# Mutational analysis of a nanobody designed against ArsD

The target is the arsenical resistance operon trans-acting repressor ArsD from Eubacteriaceae, or possibly one domain of it: MAKIEIFEPELTCVDGVCQMGENADLARINDMVASFADDGWDIVRHNLTMDPSAFVENRTIGTLLVEKGNSVLPVTLVNGKIVKMREYPSALEFVKWFSGETN

The starting binder is a 120-residue nanobody: DVQLVESGGGLVQAGGSLRLSCAASGFTSGILVEYWGRQAPGKGREWVSGIDVRNGDTAYASSVKGRFTISRDNAKNTLYLQMNNLKPEDTALYYCARLQSVFGRYRMYWGQGTQVTVSS

In silico complex, binder last:
Amino acid sequence: MAKIEIFEPELTCVDGVCQMGENADLARINDMVASFADDGWDIVRHNLTMDPSAFVENRTIGTLLVEKGNSVLPVTLVNGKIVKMREYPSALEFVKWFSGETN
Amino acid sequence: DVQLVESGGGLVQAGGSLRLSCAASGFTSGILVEYWGRQAPGKGREWVSGIDVRNGDTAYASSVKGRFTISRDNAKNTLYLQMNNLKPEDTALYYCARLQSVFGRYRMYWGQGTQVTVSS
Repeated sequence: MAKIEIFEPELTCVDGVCQMGENADLARINDMVASFADDGWDIVRHNLTMDPSAFVENRTIGTLLVEKGNSVLPVTLVNGKIVKMREYPSALEFVKWFSGETN
Repeated sequence: DVQLVESGGGLVQAGGSLRLSCAASGFTSGILVEYWGRQAPGKGREWVSGIDVRNGDTAYASSVKGRFTISRDNAKNTLYLQMNNLKPEDTALYYCARLQSVFGRYRMYWGQGTQVTVSS
């Protein structure tokens, strides 16, 4: 089973409302990831504000952020390899990664 | 409940064509993605092609790009895979699958598959 990790930008709070960047699909991502996790799929999210230790512990993410800055977030890893930057995965991408084998 | 049934498989010579169909029944609201996968004997599953049902975007595995075409007839609730210039390595059980939002939850559904055998 592929492991999917999504490293996400800092929360942005305006007038007590917090959100992660300017991604219009955030509600979709919240619902999809929760449903996948409830069904036992190996998917986790790491938000820079709420889980900064994950960013330190993952050398791939740490190196990427040093080189390119926080604007590359969100970043998606599949089995530790970067597959997408700057955007959350589409529904097509999620099903491709969960259903496909690299071989 | 949602059920997916594939058809159109068979035996074909290399260079030939087949068109697979995936007829779906059941709840039709909230369909996000439909796709084709395949599994050769003794091998893992391989994603082949998918379509975003809402906007029509398509994607293909590199091994089939330019030869296979995915499409969907929304009125008939049927997914298609046109397979051209078939090769022996395309031999596999082809199955369709769907990602759908049902009662606020995202669900995956799979068909049982249809066999495609390409002879050299």

Residues are numbered sequentially along each chain, not by an antibody scheme. All structures and outcomes here come from computation rather than measurement.

The site is mostly helical. Target D31, S35, D38 and D39 form an acidic, polar stretch, while target M32, F36, W41, A91, L92 and V95 offer nonpolar surface. In the starting model, binder R105 and Y106 meet the polar stretch, and binder V33, Y35 and L99 cover the area around target V95. In the binder's framework, W47 rests on target K96 and W110 on target W41. Each candidate is made from the current lead, initially the starting design, and compared with it.

## Candidate 1: Y to A at position 106

Binder Y106, in CDR3, lies against target D31 and M32, and its backbone hydrogen bonds to target S35. In the predictions, shortening it to alanine appears to impair binding. No reliable placement emerges for the variant. Alanine retains the backbone groups, so the likely cost is the lost packing of the ring.

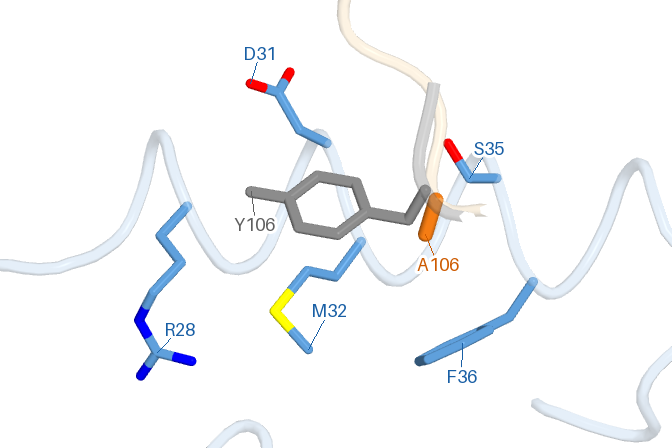
Y to A at position 106, with the old side chain gray, the new one orange, and target R28, D31, M32, S35 and F36 blue. Here and below, any dashes link polar atoms that lie close in one sampled model; the text follows the consensus of the predictions, so the two can differ.

## Candidate 2: G to R at position 104

Binder G104, in CDR3, has no persistent contact with the target. The arginine variant is expected to bind more strongly than the current lead, and takes its place. R104 lies along target D31 and forms a salt bridge with it, while binder R105 gains a salt bridge to target D39. A long, positive side chain probably helps by reaching a carboxylate that glycine cannot.

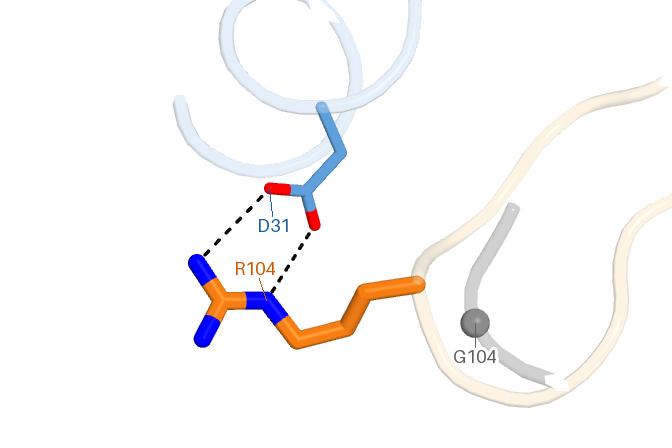
G to R at position 104, with target D31.

## Candidate 3: R to Y at position 104, R to G at 105, R to K at 107

In CDR3, R104 pairs with target D31, R105 rests on target S35 and pairs with D39, and R107 grazes that same aspartate. The variant's affinity is estimated to be far lower than the current lead's. Y104 and G105 only brush target S35, and K107 makes no lasting contact. Loss of the salt bridges is a plausible cause, although the mutations are not separated.

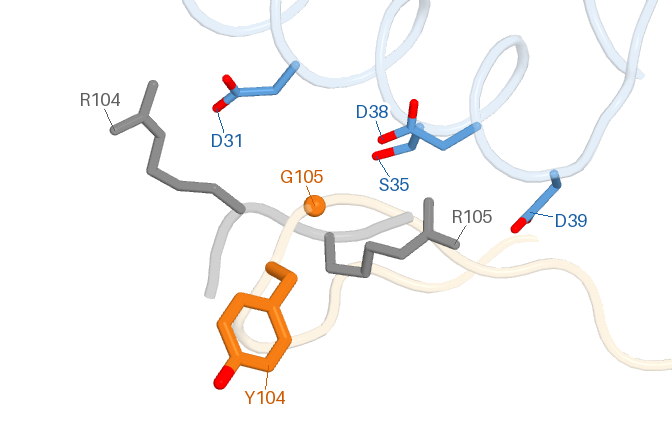
R to G at position 105 and R to Y at 104, with target D31, S35, D38 and D39.

## Candidate 4: G to Y at position 50, I to P at 51, R to P at 105

Binder G50 and I51, in CDR2, lightly touch target L92, while R105 engages target S35 and D39. In this variant, the binder's predicted hold on the target is much weaker. The complex has no dependable model. Prolines may distort the backbone, tyrosine may crowd the interface, and the charge at 105 is gone.

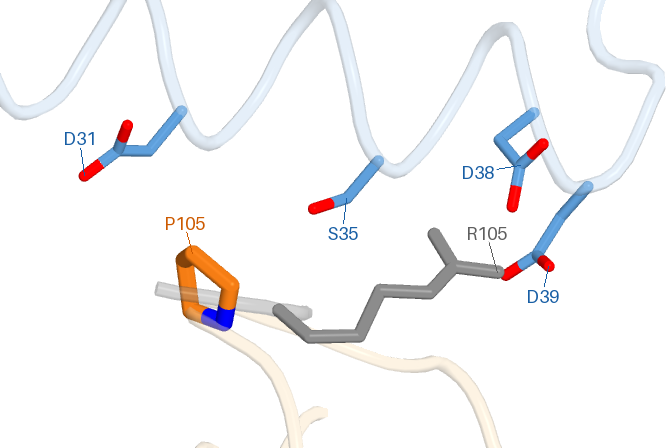
R to P at position 105, with target D31, S35, D38 and D39.

## Candidate 5: L to F at position 99

Binder L99, in CDR3, nestles against target F36 and V95. Phenylalanine appears to impair modelled binding severely. The ring contacts target M32, F36 and A91 but not V95, and binder R104 loses its packing against target D31. Both side chains are hydrophobic, which suggests a problem of shape: the larger ring may displace the loop.

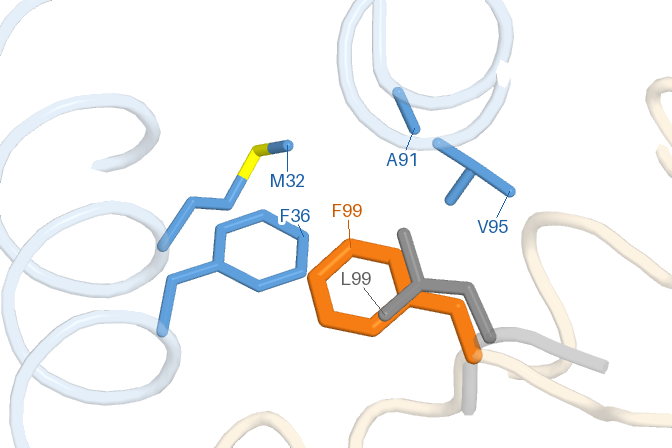
L to F at position 99, with target M32, F36, A91 and V95.

## Candidate 6: L to N at position 99, R to S at 104

Binder L99 covers target F36 and V95, and R104 pairs with target D31. The double variant is expected to bind far more weakly than the current lead. Its position on the target is uncertain. A polar amide suits the nonpolar patch poorly and serine cannot form a salt bridge, so either mutation could contribute.

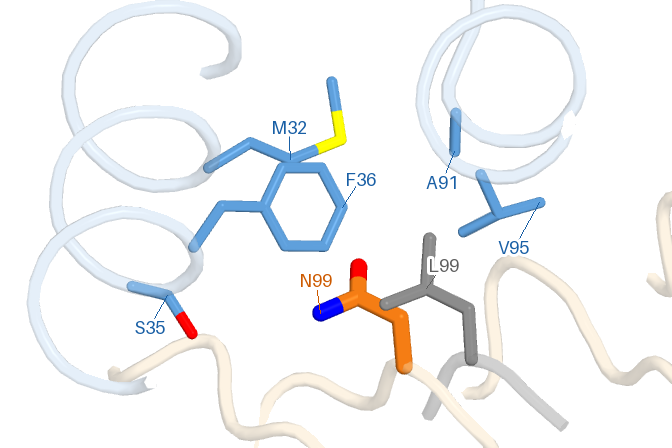
L to N at position 99, with target M32, S35, F36, A91 and V95.

## Candidate 7: S to K at position 101, R to S at 107

In CDR3, S101 has no stable target contact and R107 only skims target D39. The variant's affinity is estimated to be higher than the current lead's, and both mutations are carried forward. Neither K101 nor S107 consistently touches the target, so their contacts do not explain the gain.

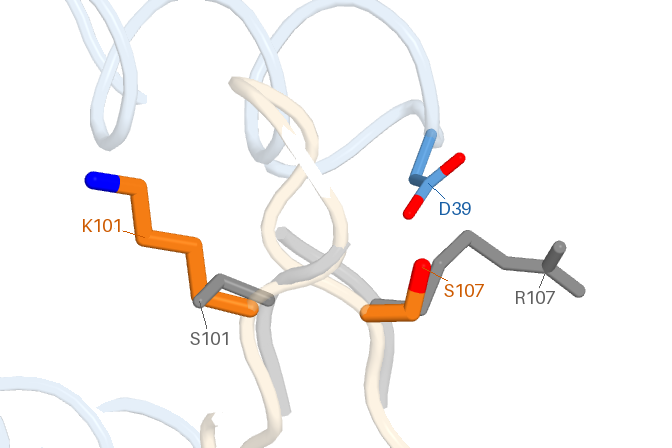
R to S at position 107 and S to K at 101, with target D39.

## Candidate 8: V to L at position 33, L to T at 99

Binder V33, in CDR1, sits on target A91, L92 and V95, and L99 now meets target F36, A91 and V95. In the variant, the binder's computed hold is much weaker. No clear binding arrangement is found. Enlarging one side chain while making the other shorter and more polar may spoil their shared fit.

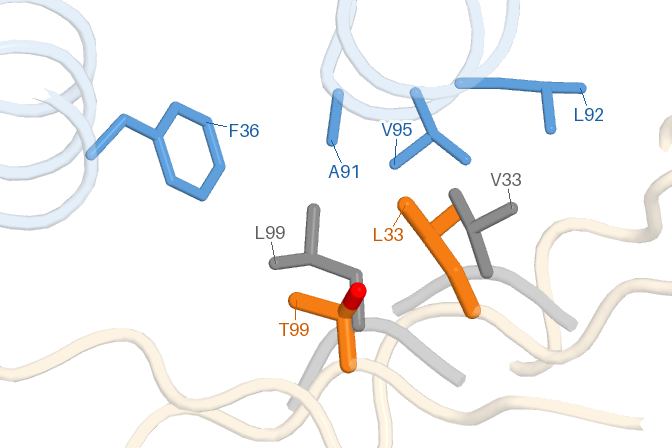
V to L at position 33 and L to T at 99, with target F36, A91, L92 and V95.

## Candidate 9: R to D at position 105

In the current lead, R105 forms salt bridges with target D38 and D39. Reversing its charge appears to impair predicted binding. D105 makes only a glancing contact with target S35. The variant probably suffers from losing the ion pairs, perhaps with added repulsion between carboxylates.

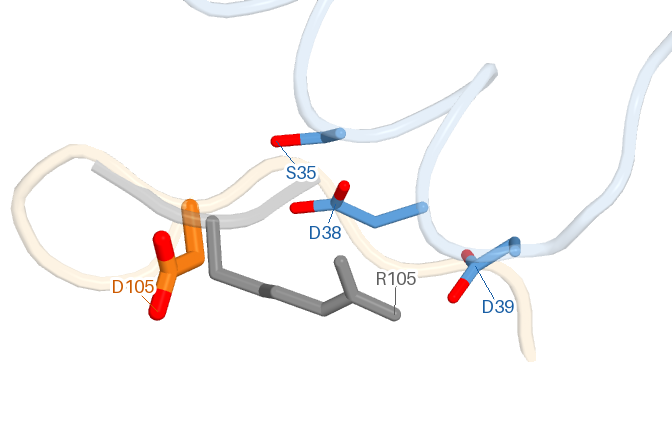
R to D at position 105, with target S35, D38 and D39.

## Candidate 10: L to I at position 99, R to L at 105

Binder L99 contacts target F36, A91 and V95, while R105 pairs with target D38 and D39. This variant is expected to bind much more weakly than the current lead. I99 still reaches target F36 and V95, but L105 finds no regular partner. Binder M108 shifts from target V95 to F36, and binder W110 loses its packing on target W41. The missing charge and the rearranged packing may both matter.

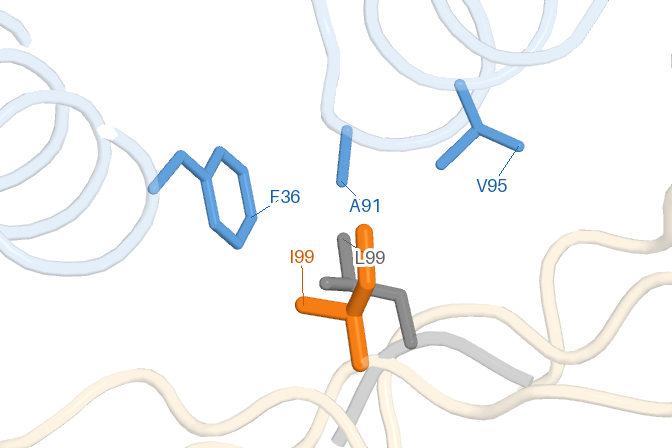
L to I at position 99, with target F36, A91 and V95.

## Candidate 11: V to M at position 33, L to Y at 99, R to K at 104

Binder V33 and L99 share the patch around target A91 and V95, and R104 pairs with target D31. The variant's affinity is estimated to be far below the current lead's. It cannot be placed with confidence. Lysine preserves the charge, so crowding at 33 and 99 is plausible, though a role for K104 is not excluded.

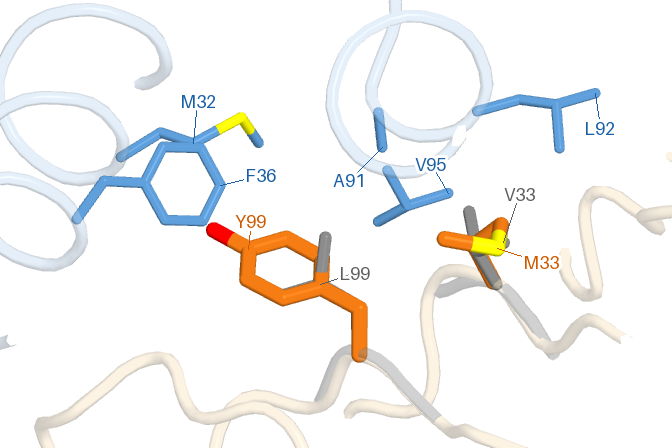
L to Y at position 99 and V to M at 33, overlaid on the current lead's pose, with target M32, F36, A91, L92 and V95.

## Candidate 12: L to V at position 32, R to N at 54, Q to M at 100

Binder L32, in CDR1, grazes target M32 and A91, whereas R54 in CDR2 and Q100 in CDR3 lack stable target contacts. In this variant, the binder's predicted hold is stronger, and all three mutations join the current lead. V32 brushes target A91, and N54 and M100 remain unengaged. Binder R105, however, gains packing against target S35 and a hydrogen bond to its backbone. The benefit may therefore be indirect, and cannot be assigned to one mutation.

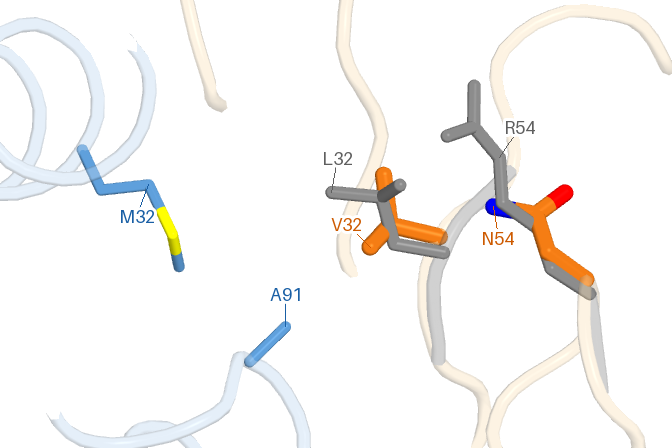
L to V at position 32 and R to N at 54, with target M32 and A91.

## Candidate 13: Y to D at position 35, L to P at 99, Y to F at 106

Binder Y35, in CDR1, rests on target V95 and S99, binder L99 on target F36 and V95, and Y106 on target D31 and M32. Together, the mutations appear to impair computed binding greatly. No trustworthy pose results. A charge beside nonpolar surface and a proline near the base of CDR3 are both possible causes, and the effect of F106 alone is unknown.

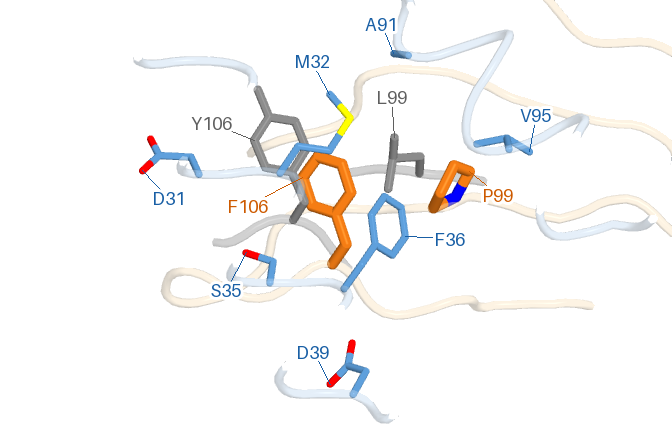
Y to F at position 106 and L to P at 99, with target residues including D31, M32, F36 and V95.

## Candidate 14: V to A at position 53, K to Y at 101, R to G at 104

Binder V53, in CDR2, and K101 have no persistent target contacts, while R104 pairs with target D31. The variant is expected to bind more weakly than the current lead. Y101 now packs against target D31 and hydrogen bonds to it, while G104 scarcely reaches it. Binder R105 loses its packing and hydrogen bond with target S35. The neutral tyrosine probably cannot make up for these losses and the missing salt bridge.

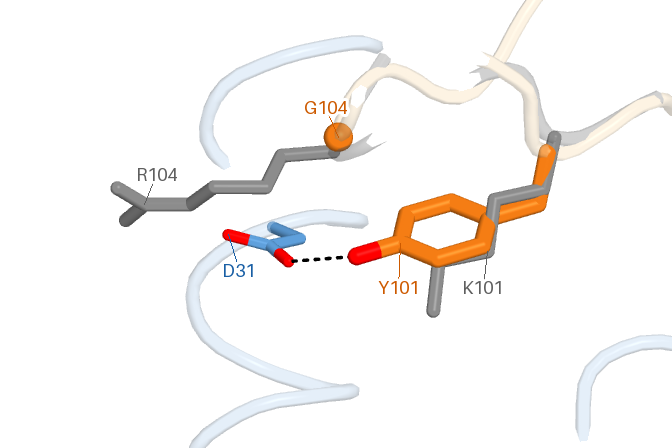
R to G at position 104 and K to Y at 101, with target D31.

## Candidate 15: V to Q at position 33, R to N at 105

Binder V33 lies on target A91 and L92, and R105 engages target S35, D38 and D39. The variant's affinity is estimated to be much lower than the current lead's. Q33 keeps the same neighbours, and N105 hydrogen bonds to target S35 but forms no salt bridge. The lost charge may combine with the cost of setting an amide against nonpolar surface.

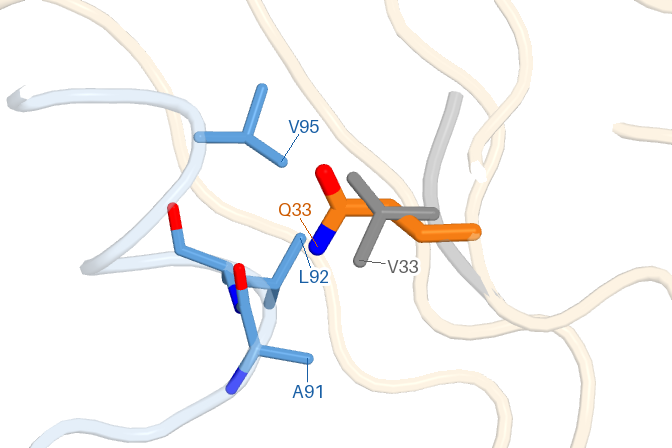
V to Q at position 33, with target A91, L92 and V95.

## Candidate 16: E to M at position 34

Binder E34, in CDR1, makes no lasting target contact. In the methionine variant, the binder's modelled hold is essentially unchanged, and the current lead keeps E34. M34 is likewise unengaged, presumably because this side chain points away from the interface.

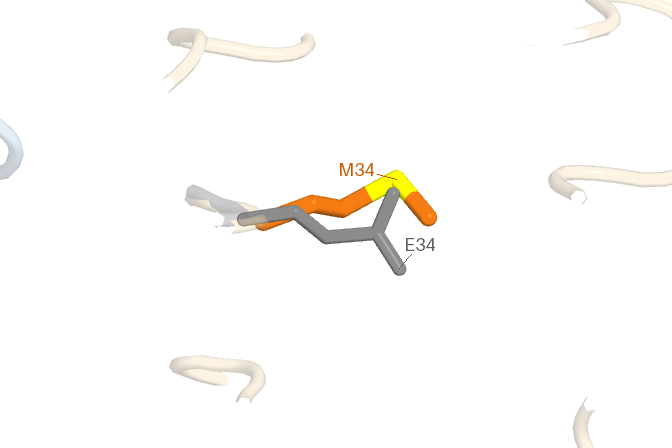
E to M at position 34, with no target residue near enough to be drawn.

## Candidate 17: V to K at position 32, R to Y at 104, R to G at 105

Binder V32 brushes target A91, R104 pairs with target D31, and R105 engages target S35, D38 and D39. The combination appears to impair predicted binding sharply. K32 has no stable contact, Y104 grazes target S35, and G105 grazes target D31 and S35. Binder K101 gains a salt bridge to target D31, but this seemingly cannot replace the arginines, whose identical mutations also accompany the large loss in candidate 3.

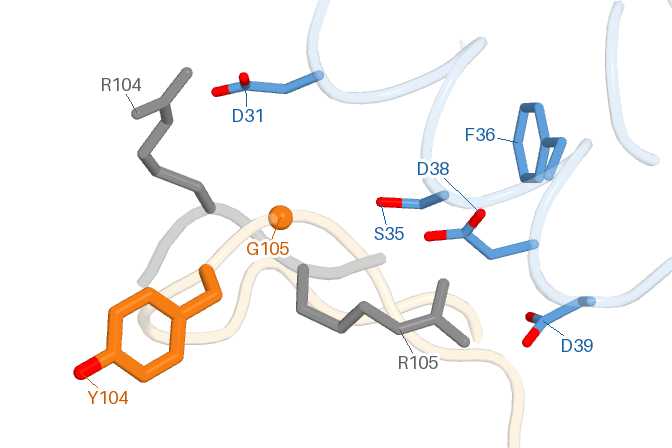
R to G at position 105 and R to Y at 104, with target D31, S35, F36, D38 and D39.

## Final design and target preferences

The best design overall is candidate 12, which includes the mutations of candidates 2 and 7: DVQLVESGGGLVQAGGSLRLSCAASGFTSGIVVEYWGRQAPGKGREWVSGIDVNNGDTAYASSVKGRFTISRDNAKNTLYLQMNNLKPEDTALYYCARLMKVFRRYSMYWGQGTQVTVSS

It is predicted to bind far better than the starting design, and its interface is modelled with confidence.

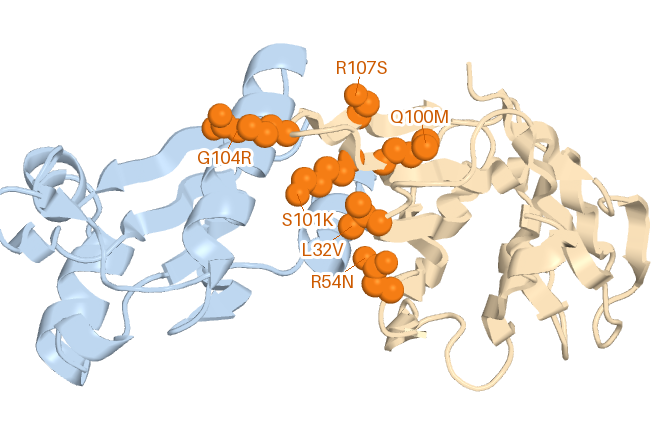
The final complex, with the target pale blue, the binder pale orange, and side chains that differ from the start as orange spheres.

Along the target's acidic stretch, the predictions favor long, positive side chains: binder R104 for target D31, and binder R105 for target S35, D38 and D39. Beside them, they favor the ring of Y106 over a small residue against target D31 and M32. A single mutation supports each of these preferences.

On the nonpolar patch, they favor moderately sized aliphatic residues: binder L99 against target F36 and V95, and binder V33 against target A91 and L92. Every candidate altering either fares much worse, although only phenylalanine at 99 is examined alone. Binder Y35, E46, W47, A59, M108 and W110 supply the surrounding packing. Positions with little direct contact, such as binder 32, 54, 100, 101 and 107, leave room for gains, though their individual contributions are unresolved.

The predictions disfavor removing the positive charge at binder 104 or 105, placing an acid at 105, truncating Y106, and enlarging L99 to an aromatic ring. Less directly, they also argue against bulkier or polar residues on the nonpolar patch and against proline at contact positions.